# An antibody Fv against a helical face of a possible streptomycin 6-kinase

The site on this target, the C-terminal part of a possible streptomycin 6-kinase from Actinomycetes, poses a problem of mixed chemistry. Its helices expose aromatic and aliphatic side chains alongside histidines and a glutamate, so a binder must cover nonpolar surface while accommodating polar groups. All structures and outcomes here are computed, so every effect on binding is a prediction rather than a measurement.

Target sequence: MIDPKPYVGDPTYDVLQHMLDHVDRLAADPVGFASRIAGLLGLDRERLRLWLFARCVEGSIDQPRLWHIAAMLHL

Starting design: VH: QVQLVQSGAEVKKPGASVKVSCETSGYTFTNYAISWVRQAPGHGLEWMGWIRPLIRFTNYAQKLQGRVTMTTDTSTSTAYMELRSLRSDDTAVYYCARVDFPNIKDSYWGQGTLVTVSS VL: DIQMTQSPSSVSASVGDRVTITCRASQGISNYLAWFQHKPGKAPKLLIYAASNLASGVPSRFSGSGSGTDFTLTISSLQPEDFATYYCQQGYDPRSTFGQGTRLEIK

Computed backbone of the complex, before any changes:
């Protein structure tokens, strides 16, 4: 029952990269940013939020700010 | 309902390794981190590390770096903690827990696994 | 790693007493602080999360306060079942840490 990991070429993957490339915008309202993009592109909101959270946790090793963004996304 | 069930007690000699299992049920395994915590007799709780199964991402306590490995098997919803090069001061009760980060909002714990390291 | 220092190491108190336990972080951790209760032979139990939020099913006599580096757990009227060791844990850093614990004993 586990959603597959987004891969290169998957629209979810590209959107995750885009959001992570715009950390200031993401930090301002991570849930709102993700929800708006999911709506515009017809992506599953829960899947996008889950993977965005996971990517922020992983990226926090190199960018401590992402840990706190992950906290705002944490269900 | 969330359950974490750990493997049974183990007796080991110094220099050996131990691998404790933690089988989970009642929730989506990949959505939450699994933490490992131990308590030696007469001591406080010691955080050992955690693993996030979705991305197989680990964080270990600094003093255990190089001796501990945490893994998961998503097909069985099971987490594992392996501690190598055992010493007598590794004698402890080992817990797995769903204590997720950054927001510790809930906690669910296994029953504990006693590991005894003696000659 | 962020060091968590609890005070006191042990406290002796009577049923009905107000008990206060403190936890100090070696750097600012915002409100990323949880309190746990631990009794021998049982798994630890979450009492407080995000410094001040009462966890589900925890009696209202428990409360938490603080932000930054200094945090307090208060039991407003001690009950017999509250004899335990209490731990703070920080989640501010991916390498989480516990305080050394505060043992609460009956007088």

Numbering is sequential along each chain and follows no antibody scheme. Initially, heavy CDR-H2 lies along the target from Leu50 to Ile61, CDR-H3 spans target Phe53 and Trp67 to His74, and the light chain meets target Trp67, His68 and Ala71.

## The heavy-chain loops

The first variant combines heavy D100F and N103K, and predicted affinity declines sharply from the starting design. Heavy Asp100 and Asn103 both hydrogen-bond to target His74, and Asn103 also bonds to the backbone of target Ala71. The variant has no reliable pose, so disruption of this polar network is only an inferred cause.

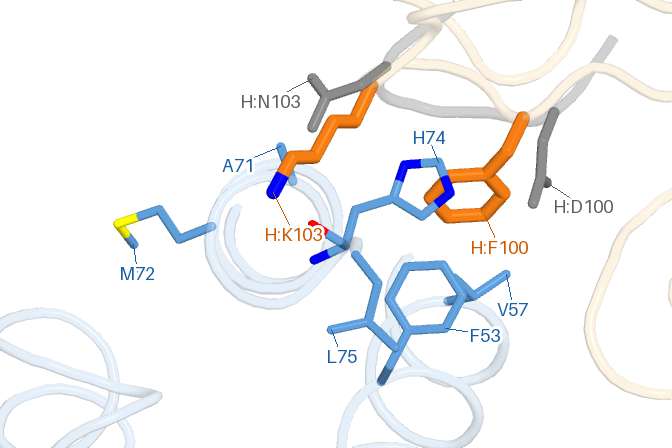
Heavy D100F and N103K are overlaid on the earlier pose near target Ala71 and His74, with old side chains gray, new ones orange and target residues blue. In every panel, a dashed line is a polar contact in that particular model; the text goes by what most predictions agree on, which may be fewer bonds.

The model suggests that heavy R52I with D100S leaves affinity lower than before. Heavy Arg52 originally rests against target Phe53, which a shorter isoleucine may not reach, and serine gives up the carboxylate beside target His74. The new contacts are uncertain, and the two effects cannot be separated.

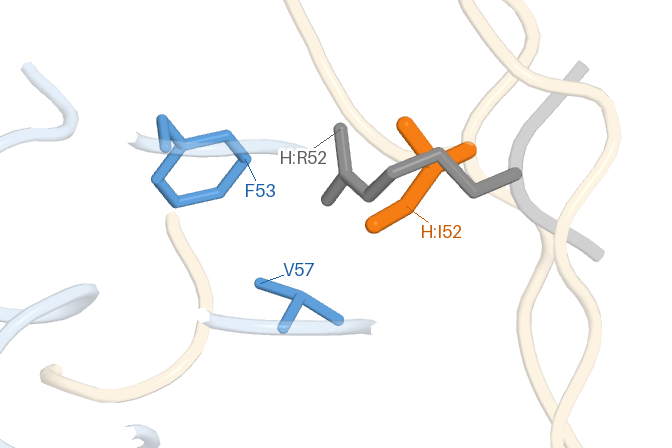
Heavy R52I is shown with target Phe53 and Val57.

Heavy L54Y is expected to weaken the complex. Heavy Leu54 sits against target Leu50 and Trp51, where a longer, rigid phenol may fit poorly, although no dependable pose is available to confirm this.

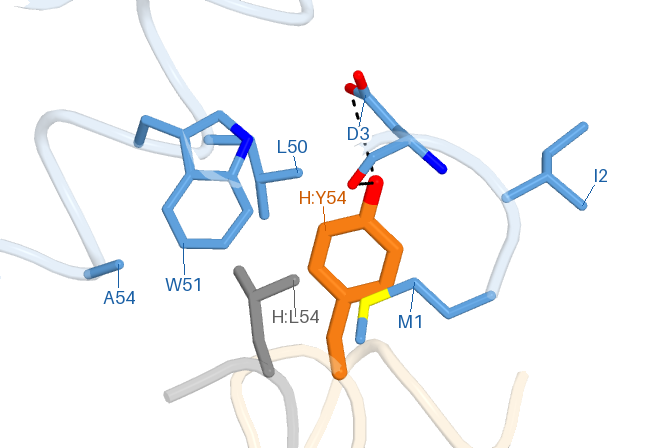
Heavy L54Y is shown with target Ile2, Leu50, Trp51 and Ala54.

## The light-chain edge and the central contacts

Light Y32F with Y92F renders the binder less sticky in the prediction. Both tyrosines lie against target His68, and light Tyr32 hydrogen-bonds to it. Because light Tyr92 bonds to target Trp67 through its backbone, the Tyr32 hydroxyl is the likelier loss, but the variant's placement is unresolved.

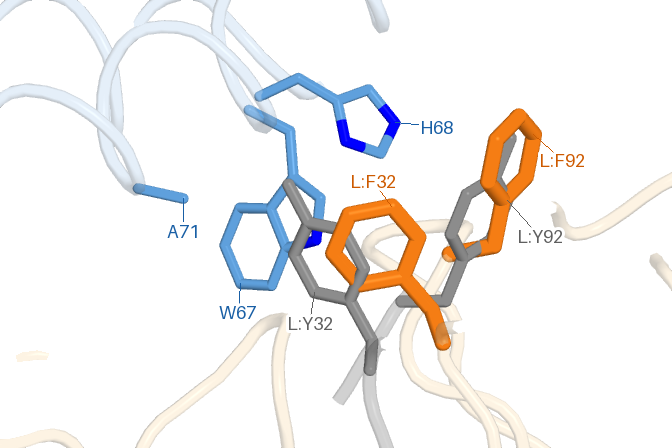
Light Y32F and Y92F are shown with target Trp67, His68 and Ala71.

Applied together, heavy R52K, heavy P102N and light Y32F are predicted to be strongly detrimental. Heavy Pro102 nestles among target Phe53, Trp67, Ala70, Ala71 and His74, and asparagine would bring a polar group into this largely nonpolar hollow while loosening the loop. With no trustworthy pose, the altered contact with target Phe53 and the missing hydroxyl at His68 may also contribute.

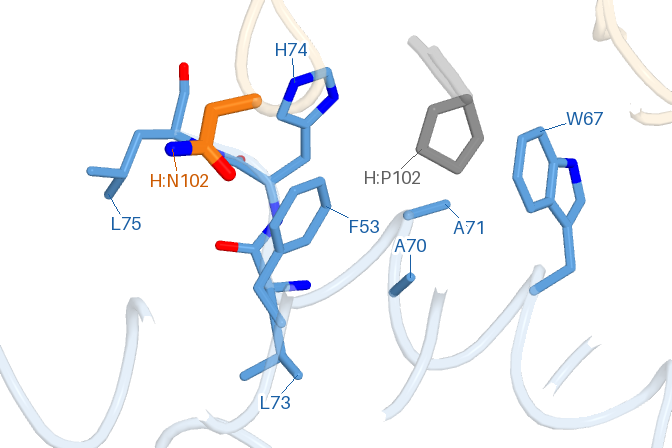
Heavy P102N is overlaid on the earlier pose among target Phe53, Trp67, Ala70, Ala71 and His74.

Relative to the starting design, still the best so far, heavy I55L and F57S with light D93N make the predicted interaction much weaker. Heavy Ile55 covers target Trp51 and Ala54, heavy Phe57 covers Val57, Glu58 and Ile61, and light Asp93 only grazes Trp67. Removing the ring is a plausible cause, though the model cannot place this variant with confidence.

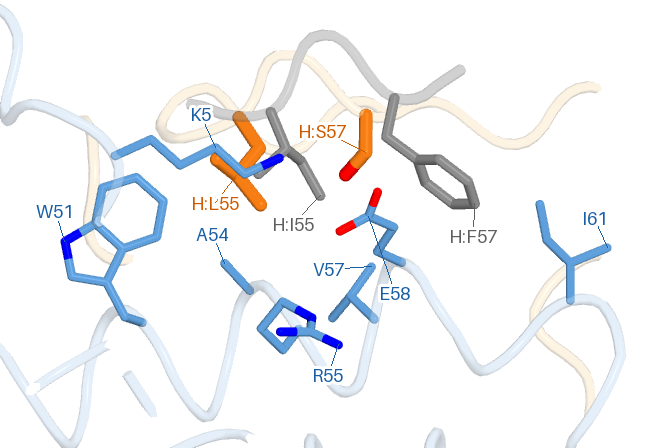
Heavy I55L and F57S are shown with target Trp51, Ala54, Val57, Glu58 and Ile61.

## CDR-H2 and CDR-L3

With heavy R52Y, heavy F57W and light D93R, predicted affinity improves, and all three substitutions are carried forward. Heavy Tyr52 keeps the contact with target Phe53 and adds Ala54. Heavy Trp57 retains target Val57 and Ile61, while the contact with Glu58 passes to heavy Ile55. Light Arg93 remains marginal, and heavy Asn103 loses its backbone hydrogen bond to target His74. Broader aromatic coverage may explain the gain, but no single substitution can be credited.

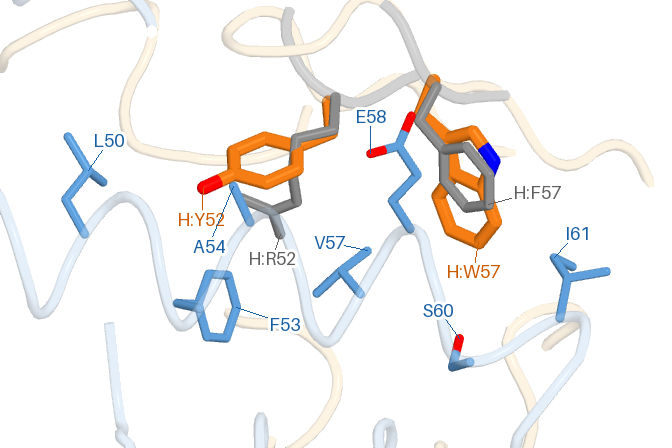
Heavy R52Y and F57W are shown with target Phe53, Ala54, Val57, Glu58 and Ile61.

The model suggests that light G91T leaves affinity much higher, making this variant the best design so far. Light Thr91 keeps the backbone hydrogen bond that glycine makes to target Trp67 and adds no contact of its own. Elsewhere, heavy Phe101 gains target Phe53 and light Pro94 gains Ile61, while heavy Asn31 loses Leu50. The effect appears indirect: a small, branched residue may restrain the loop and help seat its neighbors.

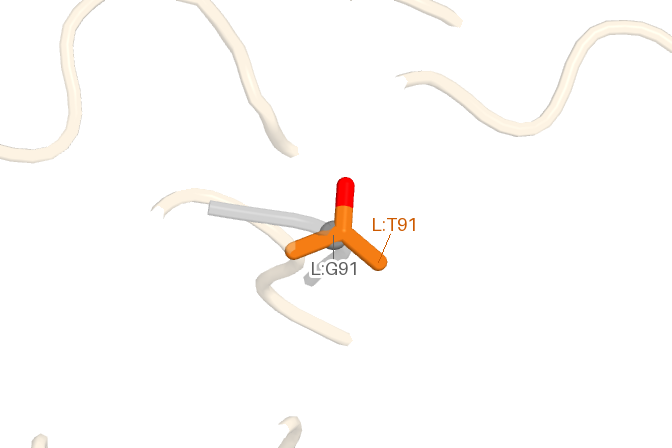
Light G91T is shown with no target residue close enough to be drawn.

Heavy L54N is expected to weaken the complex greatly. Unlike leucine, the asparagine touches target Trp51 but not Leu50. Heavy Trp50 also loses target Trp67, although heavy Tyr32 gains His74. Taken with the tyrosine result, this suggests that the position needs both the moderate size and the nonpolar character of leucine.

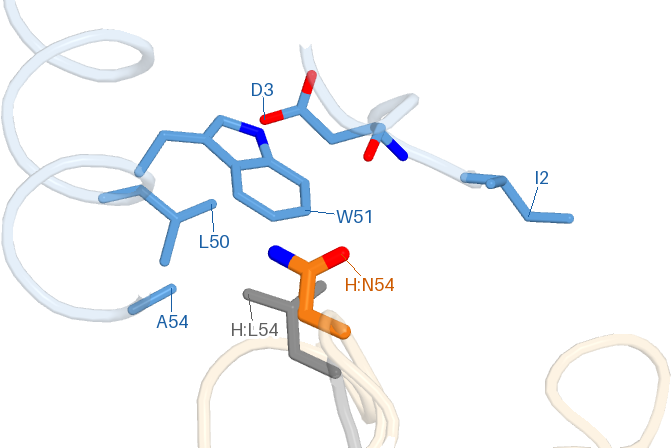
Heavy L54N is shown with target Ile2, Leu50, Trp51 and Ala54.

Heavy Y52S makes the binder far less sticky in the model. In the best design so far, heavy Tyr52 spans target Phe53, Ala54 and Val57. The serine variant yields no credible pose, which suggests that a hydroxyl without the ring cannot cover this patch.

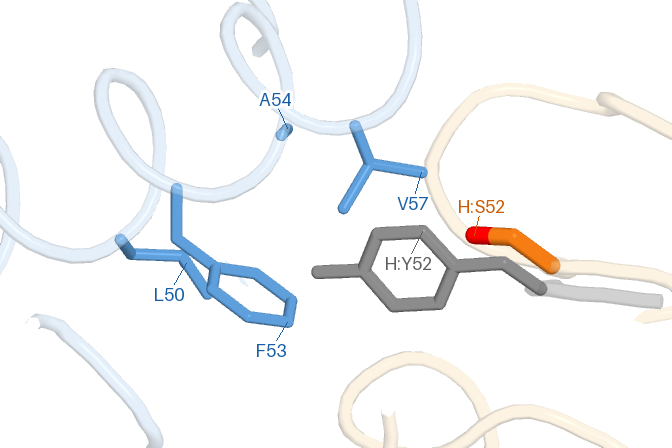
Heavy Y52S is shown with target Leu50, Phe53, Ala54 and Val57.

Applied to the same design, heavy Y52G is predicted to be highly detrimental. Glycine removes the side chain facing target Phe53, Ala54 and Val57, and the binding arrangement is again uncertain. Both substitutions point to a need for the ring's bulk.

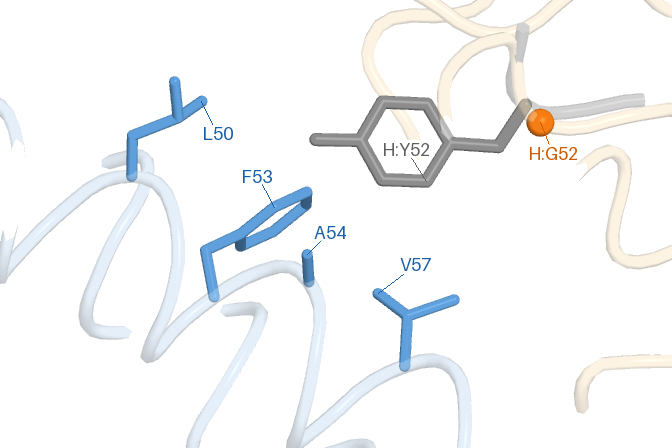
Heavy Y52G is overlaid on the earlier pose near target Phe53, Ala54 and Val57.

Relative to the best design so far, heavy W57F and P102T with light R93N make the computed interaction far weaker. Heavy Trp57 by now reaches target Val57, Ile61 and Trp67, whereas phenylalanine meets Glu58 and Ile61. Heavy Thr102 keeps target Trp67 and Ala71 but loses proline's contacts with Phe53 and Ala70, and light position 93 stays peripheral. New contacts from heavy Tyr32 to target Leu75 and heavy Trp50 to Val57 apparently do not offset the thinner central packing.

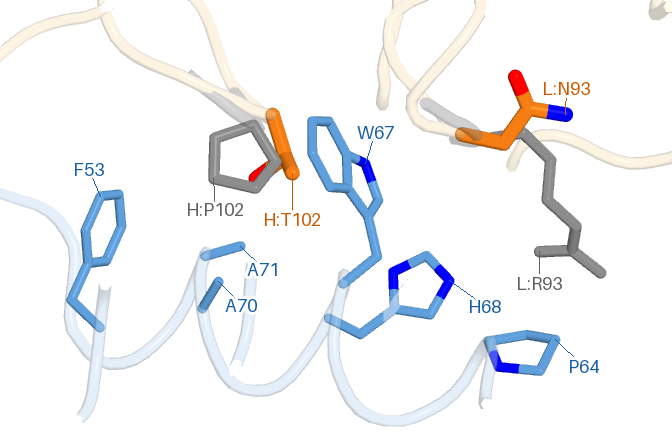
Heavy P102T and light R93N are shown with target Phe53, Trp67, Ala70 and Ala71.

With light T91M and Y92M, predicted affinity declines steeply. Both backbone hydrogen bonds to target Trp67 persist, and light Met92 still touches His68, but heavy Trp57 loses Trp67. These contacts do not explain so large a drop, though flexible methionines may support the loop less well.

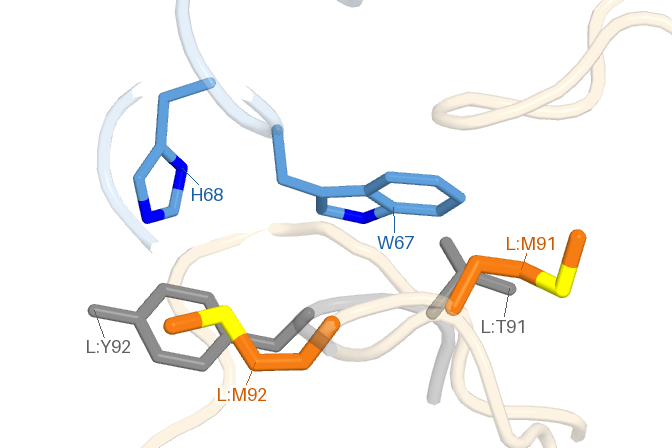
Light T91M and Y92M are shown with target Trp67 and His68.

## The rim near the target's termini

The model suggests that heavy T30Q with N103I leaves affinity higher, and both are carried forward. In the preceding design, heavy Thr30 only brushes target Ile2, and heavy Asn103, no longer hydrogen-bonded, scarcely reaches Ala71. The longer Gln30 now lies against Ile2, and the nonpolar Ile103 meets target Leu75. Either new contact, or both, could account for the gain.

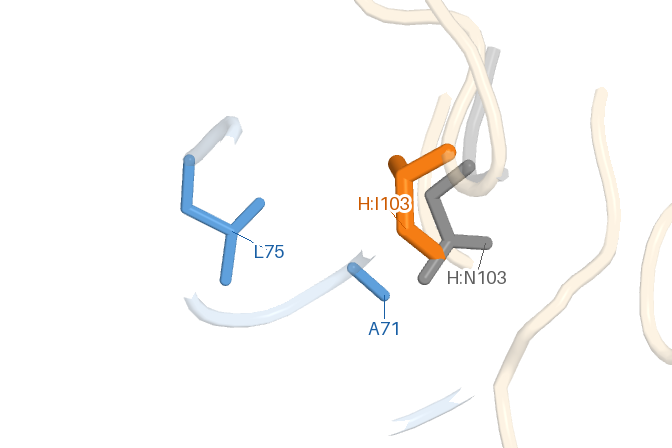
Heavy N103I is shown with target Ala71 and Leu75.

Heavy D100S is expected to leave the strength of the complex essentially unchanged, and it is not retained. Heavy Asp100 now touches target His74 without a hydrogen bond, while serine makes no persistent contact, so this interaction appears dispensable here. That hints that heavy R52I drove the earlier decline of the R52I and D100S pair, although Asp100 was hydrogen-bonded in that background.

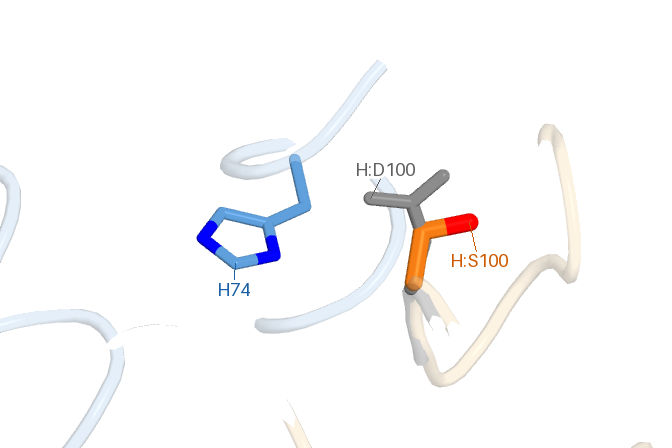
Heavy D100S is shown with target His74.

## The surface around target Trp67

Heavy W57F alone renders the binder less sticky in the prediction. Phenylalanine keeps target Val57 and Ile61 but exchanges Trp67 for Glu58, and heavy Tyr52 loses target Val57. The larger indole seems better able to bridge the nonpolar residues here.

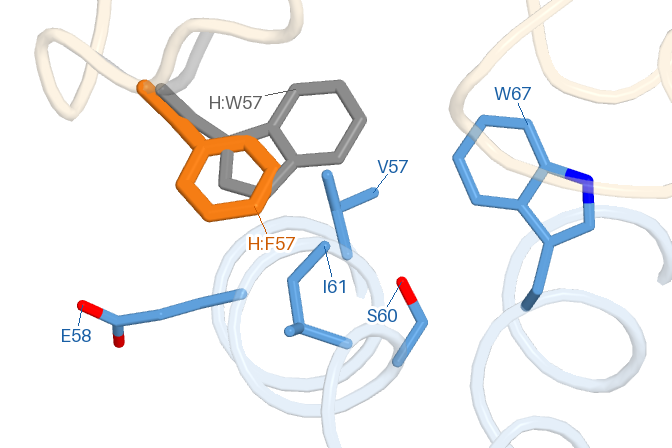
Heavy W57F is shown with target Val57, Glu58, Ile61 and Trp67.

Applied together, heavy I55L, W57G and P102N are predicted to be severely detrimental. They reshape the side chain against target Ala54 and Glu58, remove the indole over Val57, Ile61 and Trp67, and replace the proline between Phe53 and Trp67. No convincing pose emerges, so lost central packing is an inference and cannot be assigned to one substitution.

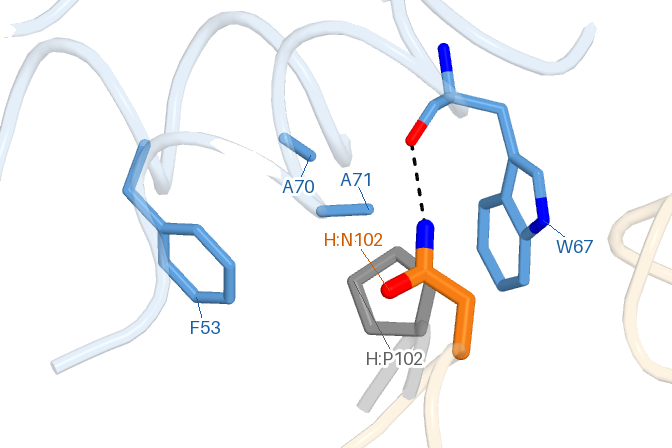
Heavy P102N is shown with target Phe53, Trp67, Ala70 and Ala71.

## The final interface

The best design overall carries heavy T30Q, R52Y, F57W and N103I with light G91T and D93R. It is predicted to bind much more strongly than the starting design, and its interface is modeled with confidence.

Final design: VH: QVQLVQSGAEVKKPGASVKVSCETSGYTFQNYAISWVRQAPGHGLEWMGWIYPLIRWTNYAQKLQGRVTMTTDTSTSTAYMELRSLRSDDTAVYYCARVDFPIIKDSYWGQGTLVTVSS VL: DIQMTQSPSSVSASVGDRVTITCRASQGISNYLAWFQHKPGKAPKLLIYAASNLASGVPSRFSGSGSGTDFTLTISSLQPEDFATYYCQQTYRPRSTFGQGTRLEIK

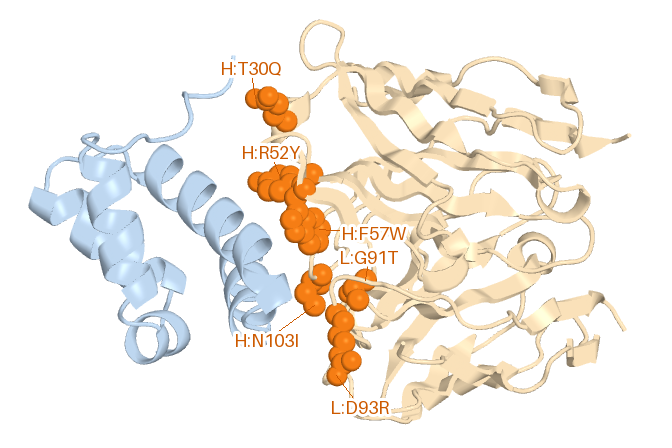
The final complex is shown with the target pale blue, the binder pale orange and the side chains that differ from the start as orange spheres.

The predictions favor close nonpolar coverage of target Phe53, Val57, Ile61 and Trp67. Large aromatics suit heavy positions 52 and 57, tyrosine and tryptophan respectively, alongside heavy Trp50 and Phe101. Leucine suits heavy 54, against target Leu50 and Trp51. Proline appears to suit heavy 102, though it is only ever replaced together with other residues.

On the light chain, the predictions favor threonine at 91, apparently for loop shape, and the tyrosines at 32 and 92. These three positions supply the backbone hydrogen bonds to target Trp67 and the side-chain bond to His68. At the rim, heavy Gln30 and Ile103 are favored as a pair, reaching target Ile2 and Leu75, while heavy 100 tolerates serine in the final background.

The changes to avoid, as modeled, are smaller side chains at heavy 52 or 57, a polar or bulky aromatic residue at heavy 54, and paired methionines at light 91 and 92. Polar replacements for heavy Pro102 are probably also unfavorable.